# Shaping a nanobody interface with ribosomal protein eS17

The starting design was a 125-residue nanobody, modelled against a mostly helical face of small ribosomal subunit protein eS17 from Methanopyrus kandleri. All structures and binding effects here are predictions, and experiments might show otherwise.

Target sequence: MGKVRPTFVKRPAREIVEKYEEYLTTDFEHNKKVVEIVARPKTKKLRNMIAGYVTHLMRLKERQREEGTE

Starting nanobody, numbered sequentially along its chain: QVQLQESGGGLVQAGGSLRLSCTTSGFTSDSYILSWFRQAPGEEREFVGEILVGVGIARYADSVKGRFTISRDNAKNTFYLQMNSLKTEDTAVYYCARHKGIGGPRSSVSSYDPWGQGTQVTVSS

Here is the predicted structure of the unmutated complex.
């Protein structure tokens, strides 16, 4: 992977997590479908990039919750 | 052109059930959110529930959770709002609408286009 995630991927992904967290999981294939519905990205490549970062953010949130509930 | 039309409203006694329909036309994919709103006289429009169409997951306002269900017909051109255990406070004009996508709160009427024309539901005691 060259550059990991440019701003045109990161910003929409953060917005999606902020607004639609209750529909998202830590599963990439599920999140890909949600991203297509709520963001309507122009290409499959863009969809997958956004969904990848959404999934990353959701996995990070899950780890943070597990640590906070100990 | 994307269009929505509600039907199925009427008069029903408290505790009863009613099913509203939202007929869709001009939609080219299942990549959208469809929502139901209601508006009582003198009130602002209130979010009732939504469905992420391509995924099939629905969510509801707390006031109707467990009593109302959103579903879609097999032909994929009509959505339903099944309303059970109706109360007099459910009396309102009911609307279906499509969410514009990212950018707007799901509870804000400005986040939706198009809207249907509305169908009146009256719940008597």
């Amino acid at each position: 992977m060259g550059k990991v995630r440019p701003t045109f991927v990161k910003r929409p992904a953060r917005e999606i997590v902020e607004k639609y967290e209750e529909y998202l999981t830590t599963d990439f294939e599920h999140n890909k479908k949600v991203v297509e519905i709520v963001a309507r990205p122009k290409t499959k490549k863009l969809r997958n990039m956004i969904a990848g970062y959404v999934t990353h953010l959701m996995r990070l949130k899950e780890r943070q919750r597990e640590e906070g509930t100990e | 052109q994307v269009q929505l039309q509600e039907s199925g409203g009427g008069l029903v006694q408290a505790g009863g059930s009613l099913r509203l329909s939202c007929t869709t036309s001009g939609f080219t994919s299942d990549s959208y959110i469809l929502s139901w709103f209601r508006q009582a006289p003198g009130e602002e429009r209130e979010f009732v529930g939504e469905i992420l169409v391509g995924v099939g997951i629905a969510r509801y306002a707390d006031s109707v959770k467990g009593r109302f269900t959103i579903s879609r017909d097999n032909a994929k051109n009509t959505f339903y709002l099944q309303m059970n255990s109706l109360k007099t406070e459910d009396t309102a004009v009911y609307y279906c609408a499509r969410h514009k996508g990212i950018g707007g709160p799901r509870s804000s009427v400005s986040s939706y286009d198009p809207w249907g024309q509305g169908t009146q539901v009256t719940v008597s005691s």

The binder's I33 lay against target Y20, while its E50, L52, I57 and R59 gathered around target Y23. Binder L52 and V55 covered target I37, and binder R59 and R106 formed salt bridges with target E22. From CDR3, I102 reached target E15, I16 and A39.

## CDR1 and CDR2 beside target I37

The first design carried D30N, and the bottom line was poorer predicted binding. In CDR1, D30 had only grazed target I37. Asparagine kept the shape and removed the charge, but the variant could not be placed reliably, and so faint a contact did not explain the loss. The starting design remained the incumbent, the best so far.

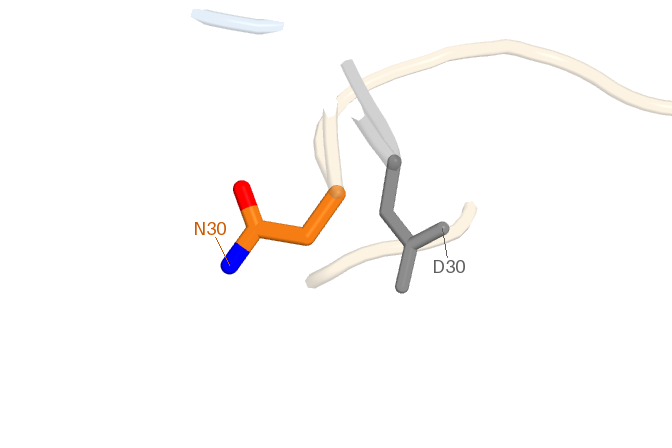
D30N is shown with the old side chain gray and the new one orange; target residues, blue in other close-ups, are too distant to be drawn. Each close-up shows one of several predicted models, with close polar atoms joined by dashes; a bond that most other predictions lack is treated as absent in the text.

For G54Y/I57Q, the model expected binding to fall. In CDR2, G54 had brushed target I37, and I57 had rested on target Y23. The variant had no dependable pose. A ring in place of glycine may have strained the loop, or polar glutamine may have suited the target's tyrosine poorly; the effects could not be separated.

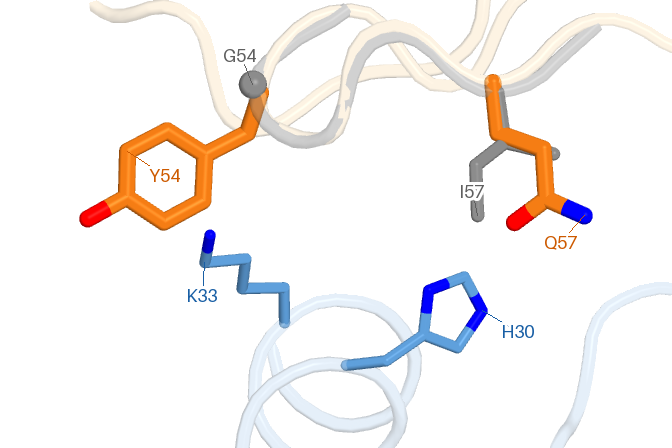
G54Y/I57Q is shown with target H30 and K33, the old binder laid onto the new pose.

In the presence of S31Y, predicted binding appeared essentially unaffected. The CDR1 serine had touched target E36 and made a backbone hydrogen bond to target R40. Such a bond need not depend on the side chain, which might explain the tolerance, although the new pose was uncertain. The edit was not kept.

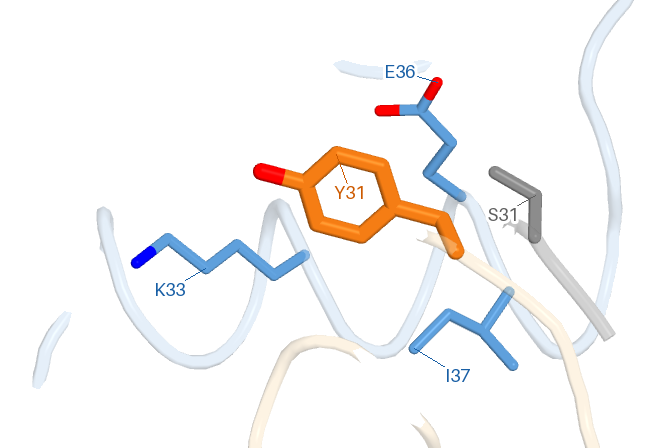
S31Y is shown with target K33, E36 and I37.

## CDR2 and CDR3 across the target helices

The V55L/H99R variant was set against the incumbent, and its predicted binding was found to be far superior. In CDR2, leucine kept valine's contacts with target K33 and I37 and also reached V34. In CDR3, histidine had scarcely met target Y20, whereas arginine hydrogen-bonded to it, despite lying near the like charge of target K19.

Elsewhere, binder I33 gained contact with target V38, and binder I102 with target P12. A backbone hydrogen bond to target R40 passed from binder S31 to K100, and the one between binder I102 and target V38 disappeared. Fuller nonpolar coverage and the bond to Y20 plausibly helped, but neither edit could be credited alone. Both were carried forward.

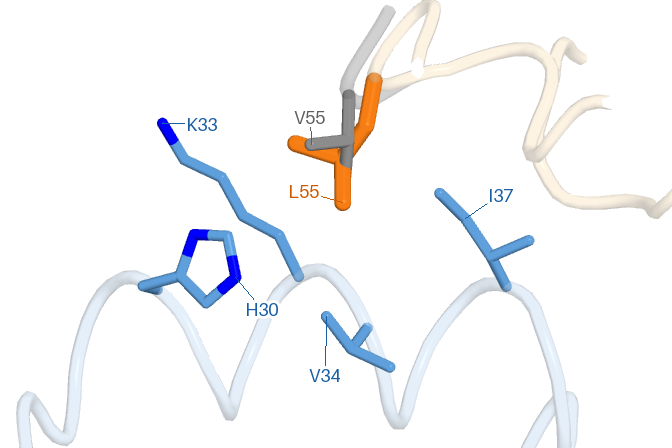
V55L is shown with target H30, K33, V34 and I37.

In the R59V variant, the modelled interaction was greatly weakened. R59, in CDR2, had lain along target E22 and Y23 and formed a salt bridge with E22. Short, uncharged valine offered neither that reach nor that pairing, which probably explained the loss. No reliable pose emerged, and arginine stayed.

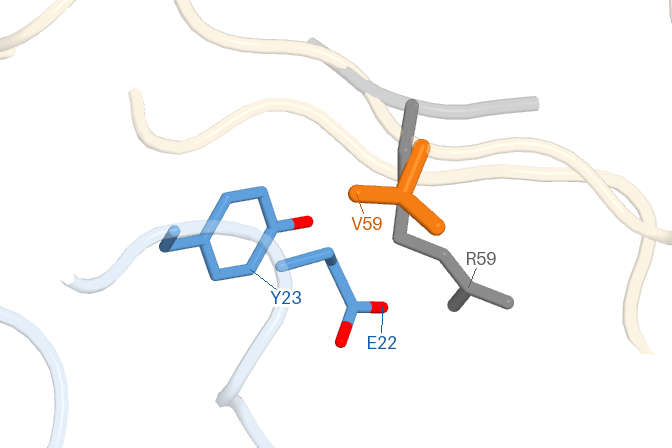
R59V is shown with target E22 and Y23.

G54W/A58M, applied to the incumbent, yielded a much looser predicted binder. These small CDR2 residues had made only glancing contact, G54 with target I37 and A58 with target Y23. The added bulk may have disturbed the loop, but the variant's placement was too uncertain to tell. Both edits were dropped.

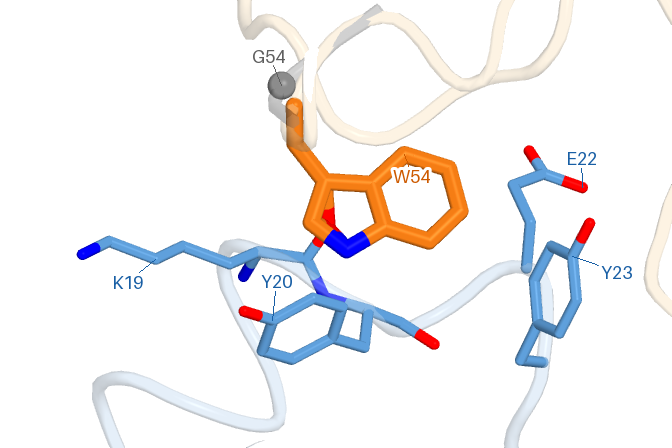
G54W is shown with target K19, Y20, E22 and Y23, the old binder laid onto the new pose.

## The loops around target I37 to R40

The bottom line on R98D was poorer computed binding. In CDR3, R98 had sat near the like charge of target R40, and aspartate turned that encounter into a salt bridge. Binder S31 gained contacts with target I37 and R40, and binder R59 a hydrogen bond to target Y23. However, binder I33 left target V38, and binder K100 lost its backbone bond to R40. The rearrangement may have cost more than the charge pair returned, and R98 stayed.

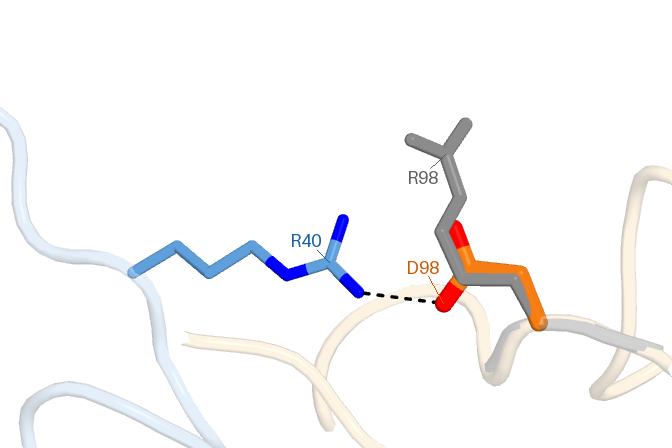
R98D is shown with target R40.

For L55W/I102N, the model expected binding to fall sharply. Binder L55 had fitted against target K33, V34 and I37, and binder I102 against target P12, E15, I16, V38 and A39. Tryptophan may have been too large for the first patch, or asparagine too polar for the second. With no trustworthy pose, the cause remained open, and neither edit was kept.

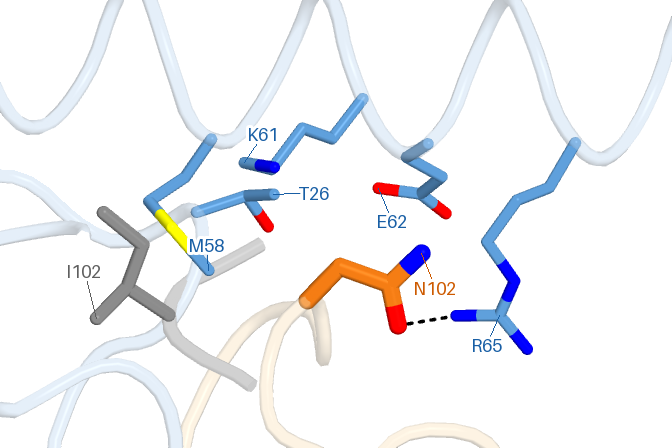
I102N is shown with target T26, M58, K61, E62 and R65, the old binder laid onto the new pose.

In the presence of Y32I, predicted binding appeared greatly diminished. Y32, in CDR1, had only skimmed target I37 and R40, and the variant could not be placed with confidence. The contacts did not explain so large an effect; perhaps the ring supported the binder's own loops. Tyrosine was retained.

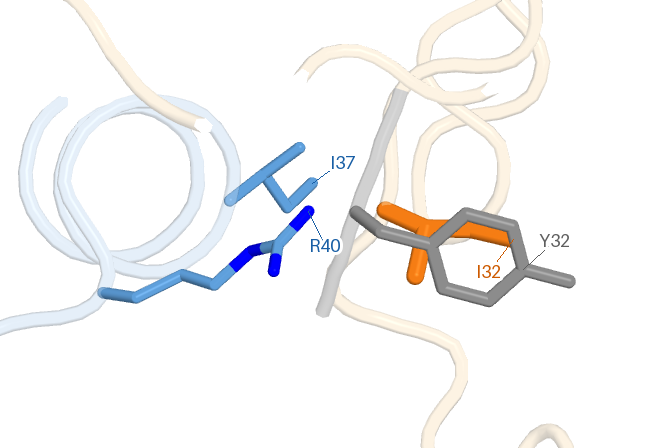
Y32I is shown with target I37 and R40.

Set against the incumbent, the S31K/G54W variant was found far inferior in predicted binding and was discarded. Binder S31 had rested on target E36, with binder G54 at the edge of target I37. Lysine might in principle have paired with E36, but no settled pose supported this. As before, an aromatic at position 54 accompanied a loss, suggesting a need for glycine without isolating it.

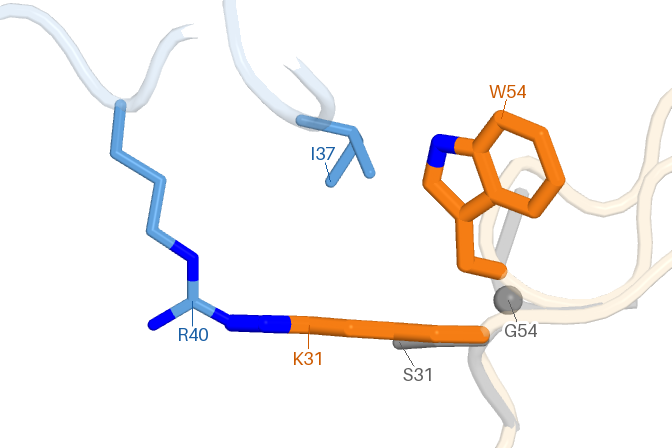
S31K/G54W is shown with target I37 and R40, the old binder laid onto the new pose.

## Along the target from P12 to Y23

In the S31W/R59Y variant, the computed interaction was greatly weakened. The edits replaced the serine beside target E36 and the arginine paired with target E22, leaving no reliable pose. Since an aromatic at binder position 31 had been tolerated in the starting design, while R59V alone had been costly, the missing arginine was the likelier cause. The incumbent stood.

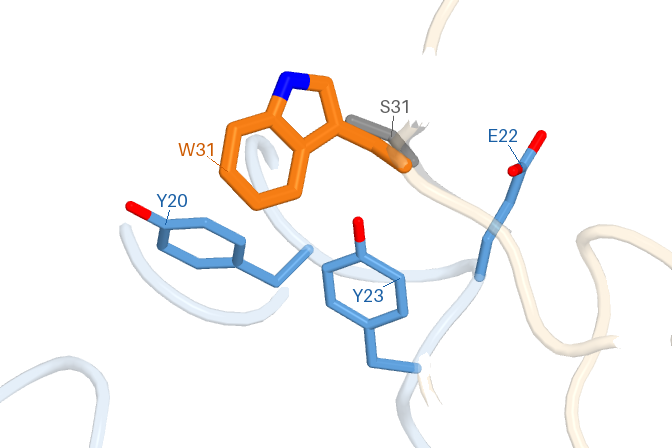
S31W is shown with target Y20, E22 and Y23, the old binder laid onto the new pose.

R99A, applied to the incumbent, yielded a looser predicted binder. Alanine removed the like charge near target K19 but also the hydrogen bond to target Y20, making a backbone bond to target R40 instead. Binder I102 lost contact with target E15 and traded its backbone bond to K19 for one to V38. Arginine's reach to Y20 apparently outweighed any repulsion, and it was kept.

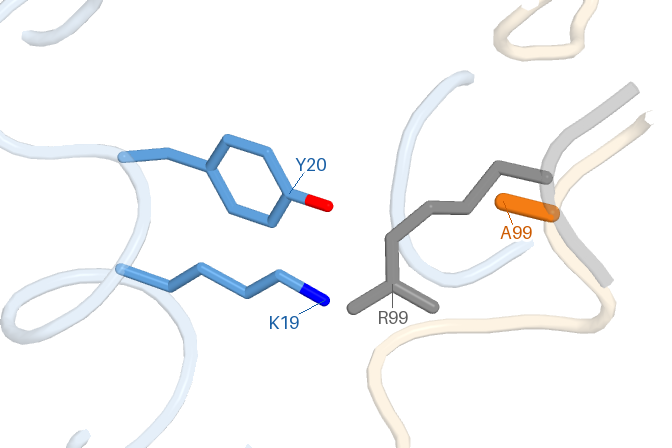
R99A is shown with target K19 and Y20.

For I57L, the bottom line was improved predicted binding. Both isomers lay against target Y23, but with leucine the neighbouring CDR2 contacts changed: binder L52 reached target V38, and binder R59 gained hydrogen bonds to target Y23 and the K19 backbone. Binder E50 no longer sat near the like charge of target E22, although binder R106 left target Y20. Moving the side-chain branch may have let the loop settle better. This design became the incumbent.

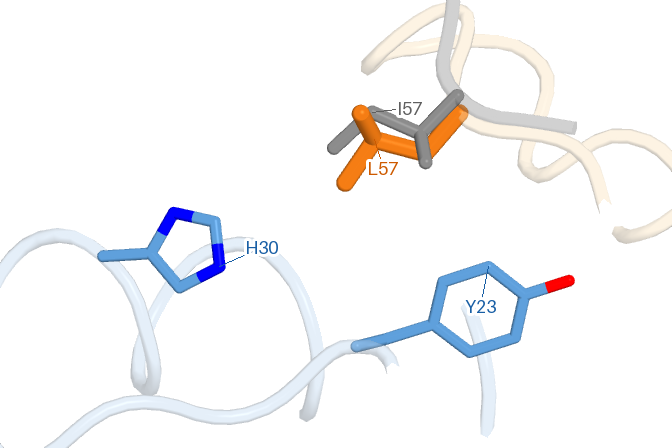
I57L is shown with target Y23 and H30.

For I102L/S107D, the model expected binding to rise. In CDR3, leucine kept the contacts with target E15 and I16 and the backbone bond to K19, while exchanging V38 for P12 and A39. Binder L52 also lost target V38. Binder position 107 made no steady target contact as either residue. Leucine's fit was the more visible explanation, but an indirect contribution from aspartate could not be excluded. Both edits were kept.

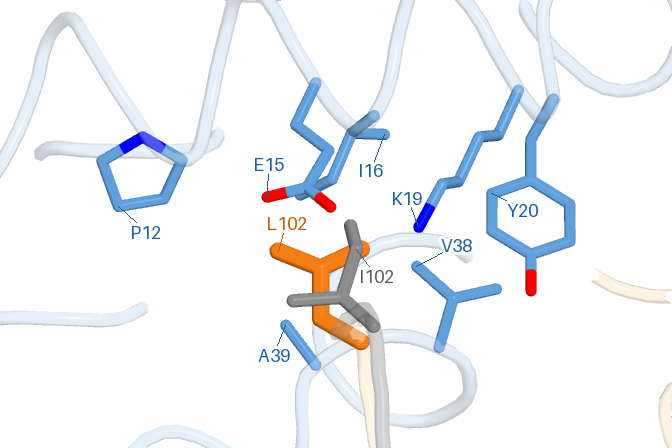
I102L is shown with target P12, E15, I16, K19, Y20, V38 and A39.

## The interface as a whole

The best design overall carried V55L/I57L/H99R/I102L/S107D. Its interface was modelled with confidence, and its predicted binding was far better than that of the start.

Final nanobody: QVQLQESGGGLVQAGGSLRLSCTTSGFTSDSYILSWFRQAPGEEREFVGEILVGLGLARYADSVKGRFTISRDNAKNTFYLQMNSLKTEDTAVYYCARRKGLGGPRDSVSSYDPWGQGTQVTVSS

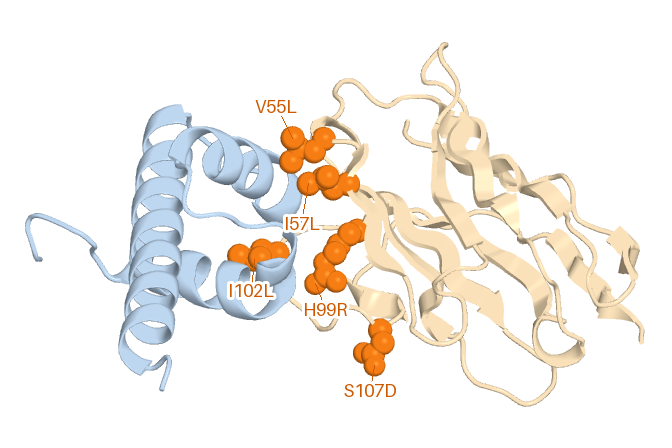
The final complex is shown with the target pale blue, the binder pale orange and the side chains that differ from the start as orange spheres.

The predictions favored medium-sized aliphatic side chains against this target's helices: binder L55 on target K33, V34 and I37, binder L57 on target Y23, and binder L102 on the patch around target P12 and I16, supported by binder I33 and L52. They also favored long polar side chains at particular sites, with binder R59 pairing with target E22, and binder R99 and E50 hydrogen-bonding to target Y20 and Y23, respectively.

They disfavored shortening R59 or R99, reversing the charge of binder R98, and assuming that lightly contacting residues such as binder D30 and Y32 were free to change. Aromatics at binder positions 54 and 55 and polar amides at 57 and 102 also looked best avoided, although that evidence came only from paired edits.